# Side-chain changes in a minibinder against a Bacillota terminase

The binder covers a surface of the Bacillota terminase built mostly from β-strands, where backbone groups available for hydrogen bonding lie among valine, isoleucine and proline side chains. The starting design, a 78-residue minibinder, pairs its first and third strands with separate stretches of this surface.

Target sequence: MSKRAQELQIDIDNMTISHPVVPGKVLVIVIDGVQGKAKVAEAVEHGFTIVETAKGKTARIKFEESELF

Starting binder sequence: SKLGIVIAIFAVEDGKLKARAVGMLDADVTIKLKVPAPVTEESVRESLRENAGLPESDFDVSLSDDGELTIRLYRRSQ

Predicted starting complex, target first:
Amino acid sequence: MSKRAQELQIDIDNMTISHPVVPGKVLVIVIDGVQGKAKVAEAVEHGFTIVETAKGKTARIKFEESELF
Amino acid sequence: SKLGIVIAIFAVEDGKLKARAVGMLDADVTIKLKVPAPVTEESVRESLRENAGLPESDFDVSLSDDGELTIRLYRRSQ
Repeated sequence: MSKRAQELQIDIDNMTISHPVVPGKVLVIVIDGVQGKAKVAEAVEHGFTIVETAKGKTARIKFEESELF
Repeated sequence: SKLGIVIAIFAVEDGKLKARAVGMLDADVTIKLKVPAPVTEESVRESLRENAGLPESDFDVSLSDDGELTIRLYRRSQ
């Protein structure tokens, strides 16, 4: 099992999410108020980190890594 | 009464937290981060203004002594 995106708990009473910042990493946090969900992922070091939506909802988070030639 | 979707991007570069955000909020949202000591409250405000393009009225920032950064994103006026 390989998971780059991790579910974040939402404090529904305060509409709050919490996460530590990891030095040396780019964090992408997606808060989907339509579905009541949030996720955090480290962006790829080289390439694209993509949030795909459908019908106004998050559908998936994709990762396209590249290598320098 | 749904909130929409917000994508927020955070990185620490050169001792500063860089923040970007895109999306629509239909209500206030709070994001709490634990940040390393060189990060300052003003550098976060600058990044939200400059990198995320948020007007000052759309956010608040506070940073505690123990490194807890609180970013409040308010409902957009438009």

All structures and binding effects described here are predicted by a model, and none has been measured experimentally. Each step changes the binder and is compared with the current lead, which is replaced only when a variant scores above it.

## Step 1: Arg20 to Lys

Arg20, on the binder's second strand, has no lasting contact with the target. With Lys in its place, the design scores level with the current lead. Lys also stays clear of the target, which probably explains the tolerance.

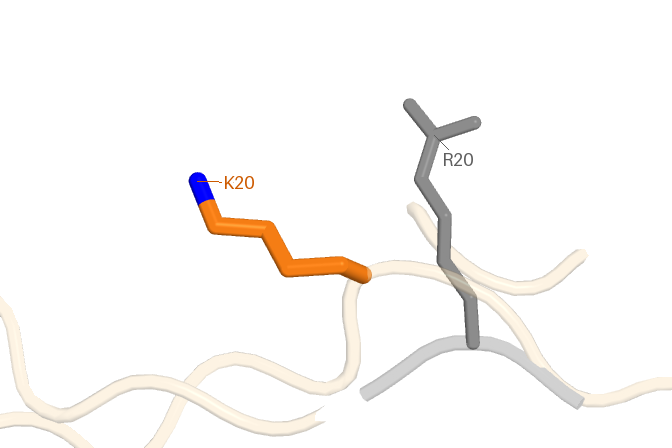
Arg20 to Lys, with the old side chain gray and the new one orange; target residues, blue in close-ups, are too distant to appear here. Only one of the repeated predictions is pictured each time, with dashes for its possible hydrogen bonds; the description keeps to bonds found in a majority of the models.

## Step 2: Ile5 to His

Ile5, on the first strand, rests against target Asp32, Lys57 and Thr58. Changing it to His makes no appreciable difference. His keeps the Asp32 contact and hydrogen bonds to that residue and the target Gly56 backbone, while binder Val6, Val12 and Val35 gain packing. These gains may offset the lost Lys57 and Thr58 contacts.

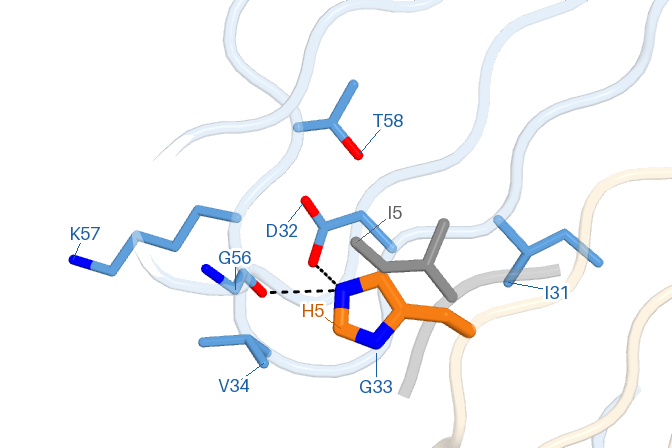
Ile5 to His, near target Asp32, Gly56, Lys57 and Thr58.

## Step 3: Lys2 to Trp

Lys2 lies in a loop without steady target contact. The Trp variant scores on a par with the current lead. Its ring only grazes target Val34, presumably burying too little surface to matter.

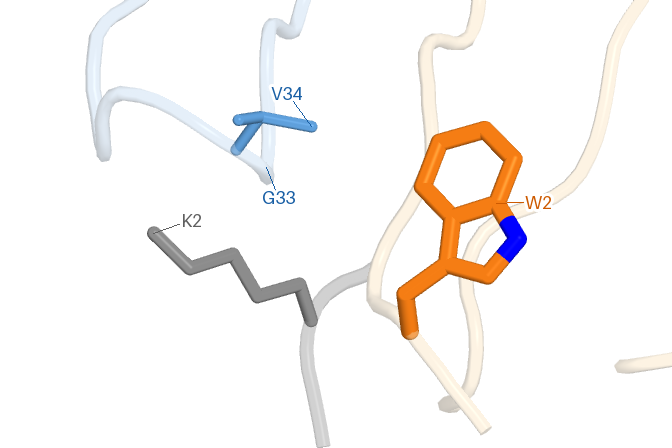
Lys2 to Trp, beside target Gly33 and Val34.

## Step 4: Leu33 to Tyr

Leu33, on the third strand, packs against target Val21. With Tyr there, the design scores below the current lead, and its position on the target is uncertain. The larger ring and its hydroxyl may fit poorly in this largely nonpolar patch.

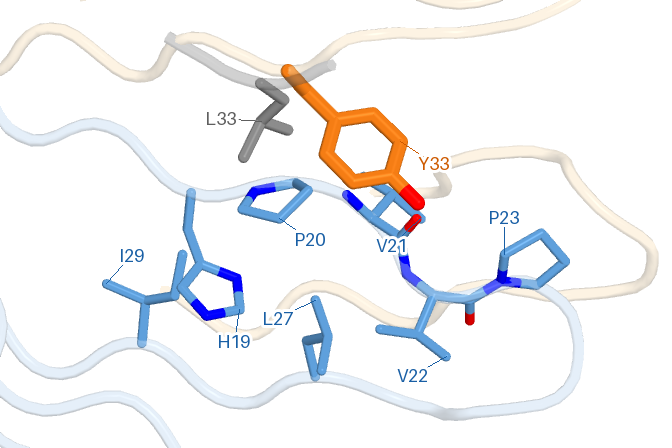
Leu33 to Tyr, laid onto the earlier design's pose, with target His19, Val21, Leu27 and Ile29.

## Step 5: Ile9 to Leu

Ile9, on the first strand, lightly touches target Val26, Leu27 and Val28. Its isomer Leu scores below the current lead and yields no reliable arrangement of the complex. Side chains branched at the β-carbon favor strands, so losing that branch may unsettle the pairing.

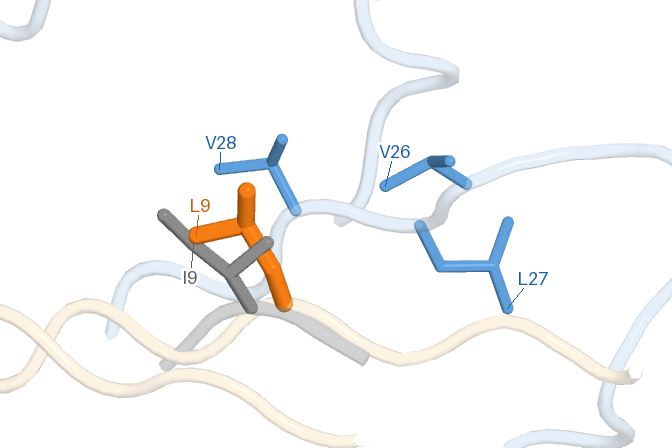
Ile9 to Leu, opposite target Val26, Leu27 and Val28.

## Step 6: Ile5 to Glu and Asp28 to Ile

Glu replaces Ile5, which contacts target Asp32, Lys57 and Thr58, while Ile replaces Asp28, a loop residue brushing target Met15. The pair scores below the current lead and cannot be placed with confidence. Repulsion between Glu and target Asp32 is plausible, but either change could be responsible.

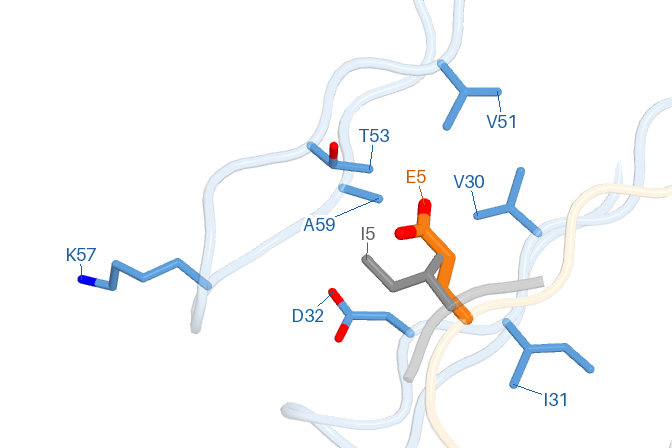
Ile5 to Glu, with target Val30, Asp32 and Lys57.

## Step 7: Ala8 to Ser and Val35 to Phe

Ala8, whose backbone hydrogen bonds to that of target Ile29, becomes Ser, and third-strand Val35, which skims target Val21, becomes Phe. The result scores below the current lead, with no dependable bound structure. A hydroxyl in nonpolar surroundings or crowding by the ring could account for this.

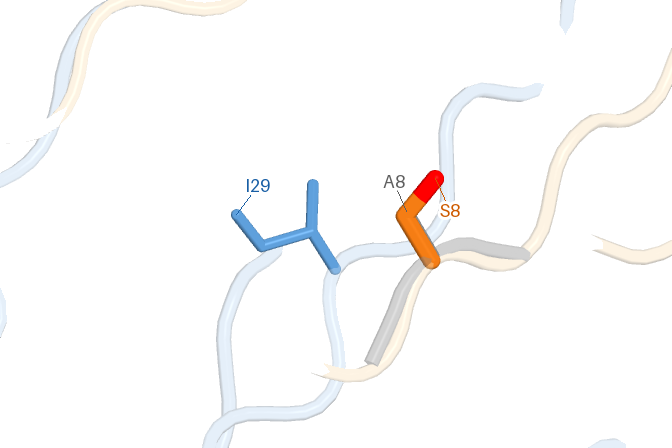
Ala8 to Ser, next to target Ile29.

## Step 8: Phe10 to Val and Ile31 to Trp

Phe10, on the first strand, pairs with the target Leu27 backbone and leans on target Ile29. Binder Ile31, on the third, meets target Ile17 and Ile31. With Val and Trp in their respective places, the design scores below the current lead, and its placement is unresolved. Shrinking one side chain may leave a gap, while enlarging the other may cause a clash.

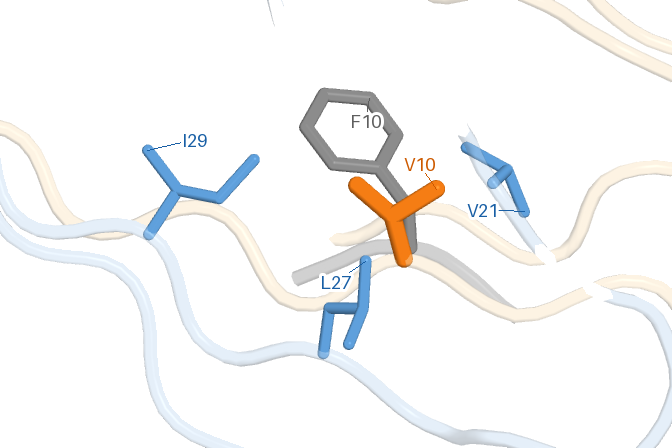
Phe10 to Val, among target Val21, Leu27 and Ile29.

## Step 9: Val29 to Ala

Val29, on the third strand, makes only glancing contact with target Met15 and Ile31. The Ala variant scores far above the current lead and replaces it. Ala touches the same residues just as lightly, but binder Leu33 now packs against target His19, and binder Val35 against target Val21. The smaller side chain may let the whole strand settle more favorably.

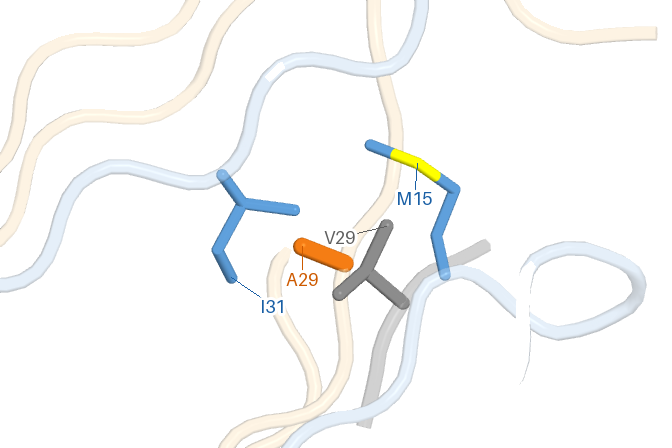
Val29 to Ala, near target Met15 and Ile31.

## Step 10: Phe10 to Ile

Phe10 bonds to the target Leu27 backbone and packs against target Ile29. Changed to Ile, it scores below the current lead. The backbone bond survives, but the Ile29 packing disappears, as does that of binder Ile9 on target Val28 and binder Val35 on target Val21. The ring seems to supply a reach that shorter side chains lack.

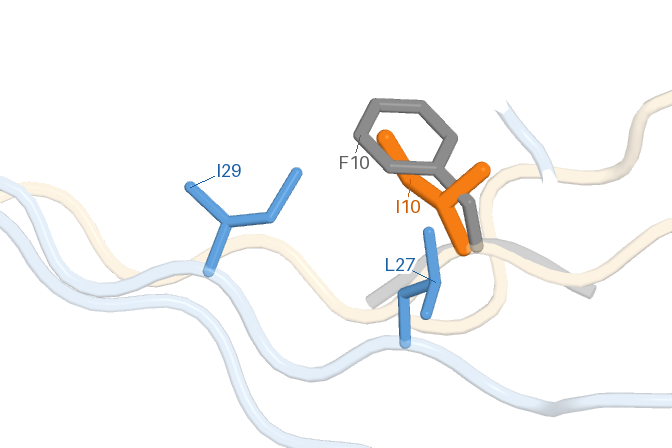
Phe10 to Ile, with target Leu27 and Ile29.

## Step 11: Ala27 to Leu

Ala27 sits in a loop, just within reach of target Met15. Leu at this position scores about the same as the current lead and is not kept. It packs against target Met15, Ile31 and Gly33, but binder Leu33 loses target His19, so the effects may cancel.

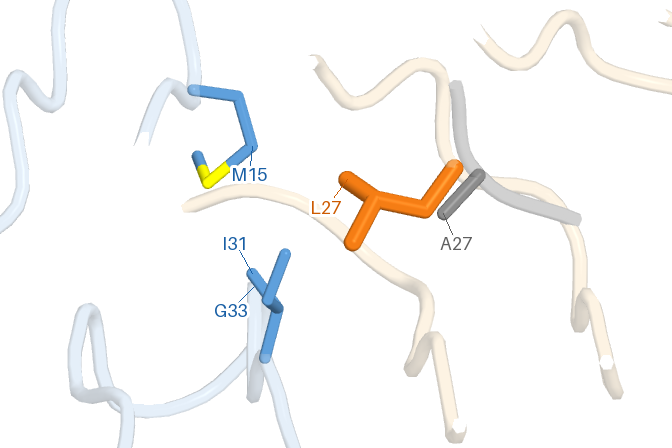
Ala27 to Leu, beside target Met15, Ile31 and Gly33.

## Step 12: Glu42 to Ala

Glu42, in the binder's helix, makes no persistent target contact. The Ala variant scores level with the current lead. Ala makes none either, suggesting that this charge matters little to the interface.

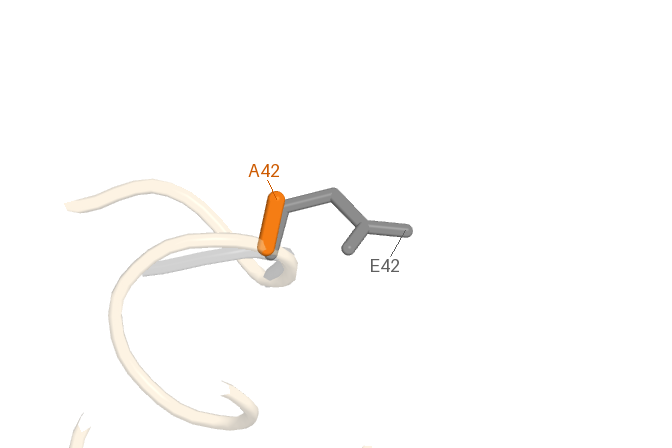
Glu42 to Ala, with no target residue near enough to draw.

## Step 13: Val12 to Met

Val12, on the first strand, lies against target Val21 and Pro23. With Met, the design scores above the current lead, and the change is carried forward. Met has the same partners, while binder Val35 loses its packing on Val21. A longer, flexible side chain may fit this nonpolar patch better, although the contacts alone do not explain the gain.

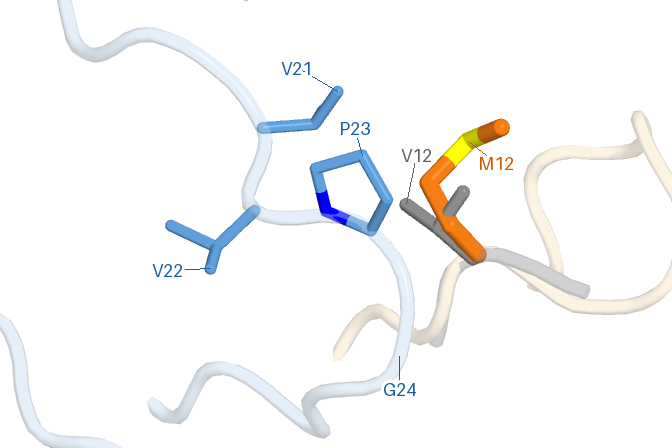
Val12 to Met, along target Val21, Val22, Pro23 and Gly24.

## Step 14: Ile5 to Met

Ile5 still contacts target Asp32, Lys57 and Thr58. Met here scores below the current lead. It gives up all of these for target Val30 and, unlike His, adds no hydrogen bonds, which suggests that hydrophobicity alone is insufficient at this position.

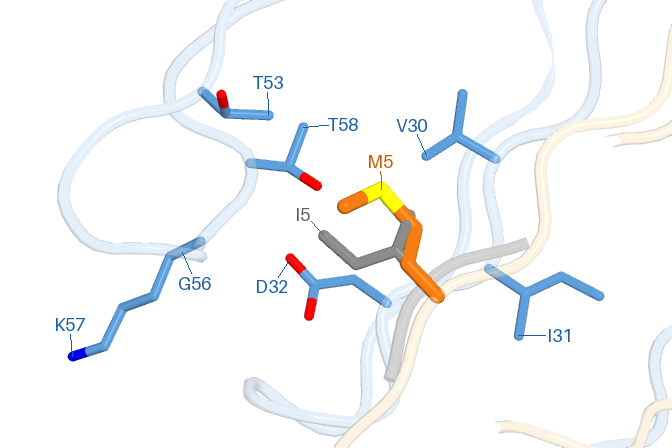
Ile5 to Met, with target Val30, Asp32, Lys57 and Thr58.

## Step 15: Gly4 to Asn and Ile31 to Val

Gly4, a loop residue hydrogen bonded to the target Gly33 backbone, becomes Asn. Binder Ile31, which contacts target Ile17 and Ile31, becomes Val. Together they score far below the current lead. Asn keeps the bond and adds packing on Gly33, whereas Val retains only Ile17. Binder Leu3 also gains target Gly56, and binder Ile5 loses target Thr58. A cavity beside Val or lost glycine flexibility could each contribute.

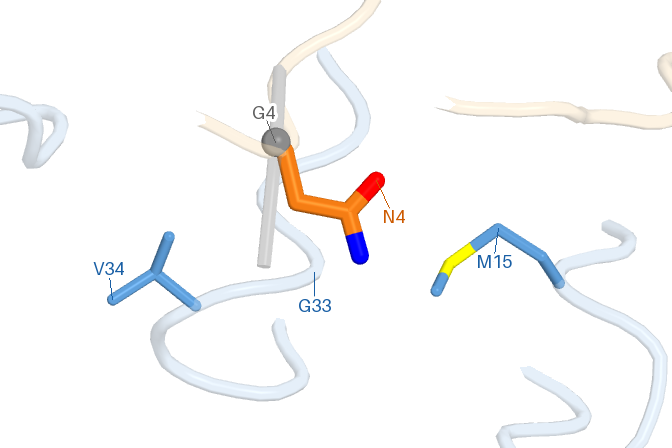
Gly4 to Asn, near target Met15, Gly33 and Val34.

## Step 16: Ile9 to Val and Leu25 to Tyr

Val replaces Ile9, now packed against target Val28, and Tyr replaces Leu25, a second-strand residue without steady target contact. The variant scores above the current lead, and both changes are kept. Val holds the Val28 contact, Tyr stays off the target, and binder Ile5 loses target Thr58. Unlike Leu, Val preserves the β-branch that may suit position 9, but neither change can be credited separately.

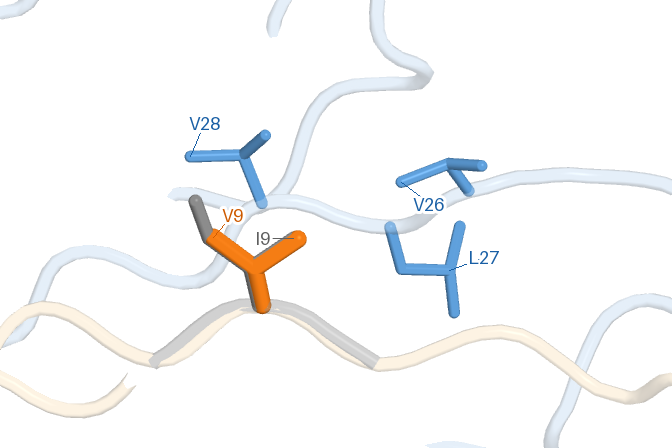
Ile9 to Val, opposite target Val26, Leu27 and Val28.

## Step 17: Ala27 to Leu

Ala27 still grazes target Met15 when Leu is tried alongside binder Val9, Met12 and Tyr25. The variant scores below the current lead. Leu again packs against target Met15, Ile31 and Gly33, so the contacts do not explain the decline. In neither background does this added packing bring a benefit.

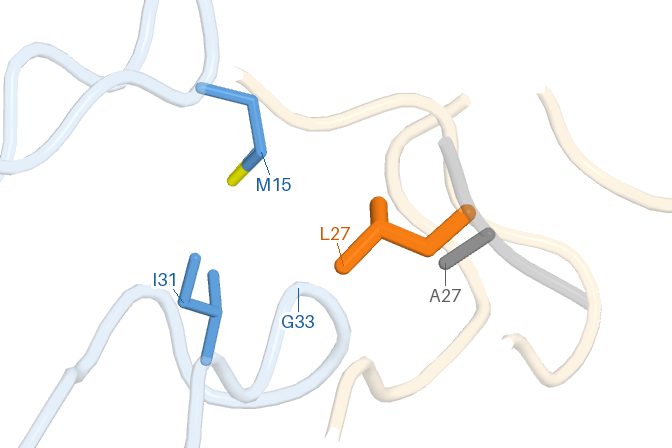
Ala27 to Leu, with target Met15, Ile31 and Gly33.

## Step 18: Ala29 to Val

Ala29, in faint contact with target Met15 and Ile31, returns to the original Val. This design scores far below the current lead, even though Val packs against target Ile31 and binder Leu17 gains target Val21. As in step 9, extra bulk here may hinder the seating of the third strand.

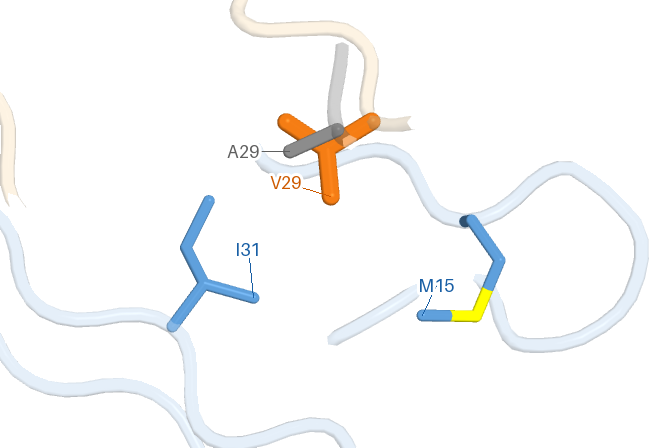
Ala29 to Val, near target Met15 and Ile31.

## The final design and what the target wants

The best design overall is that of step 16, which scores far above the start and has a confidently predicted interface. It combines Val29 to Ala, Val12 to Met, Ile9 to Val and Leu25 to Tyr.

Final binder sequence: SKLGIVIAVFAMEDGKLKARAVGMYDADATIKLKVPAPVTEESVRESLRENAGLPESDFDVSLSDDGELTIRLYRRSQ

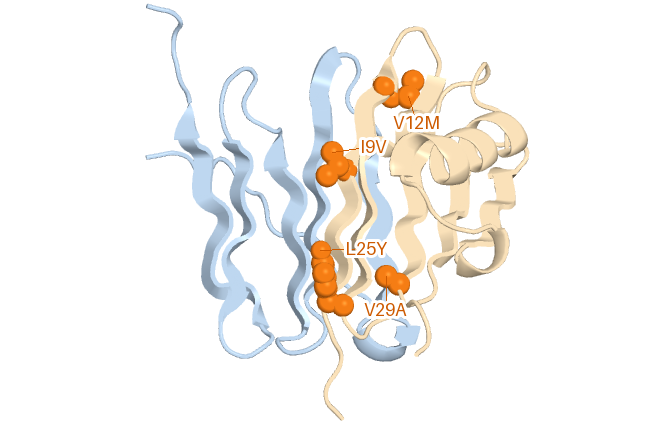
The final complex, with the target pale blue, the binder pale orange and side chains that differ from the start as orange spheres.

The predictions favor a binder that pairs its backbone with both stretches of the target. Binder Gly4, Val6, Ala8 and Phe10 bond to target Gly33, Ile31, Ile29 and Leu27, respectively, while binder Thr30, Lys32 and Lys34 bond along target Met15 to Val21. Nonpolar packing accompanies this pairing, including binder Ile7 on target Val30 and Val51, and binder Ala11 on target Val26.

The clearest side-chain preference in the binder is for a small residue, Ala, at position 29. The predictions also favor an aromatic ring at 10, flexible Met at 12, Leu at 33 and a β-branched residue at 9. Position 5 accepts Ile or hydrogen-bonding His, and Ile appears suited to 31, though its alternatives were tried only in paired changes.

They disfavor Met at 5, Leu at 9, Ile at 10, Val at 29 and Tyr at 33, and Leu at 27 is neutral at best. On this surface, predicted binding seems to depend more on side chains sized to let the strands pair than on added contacts.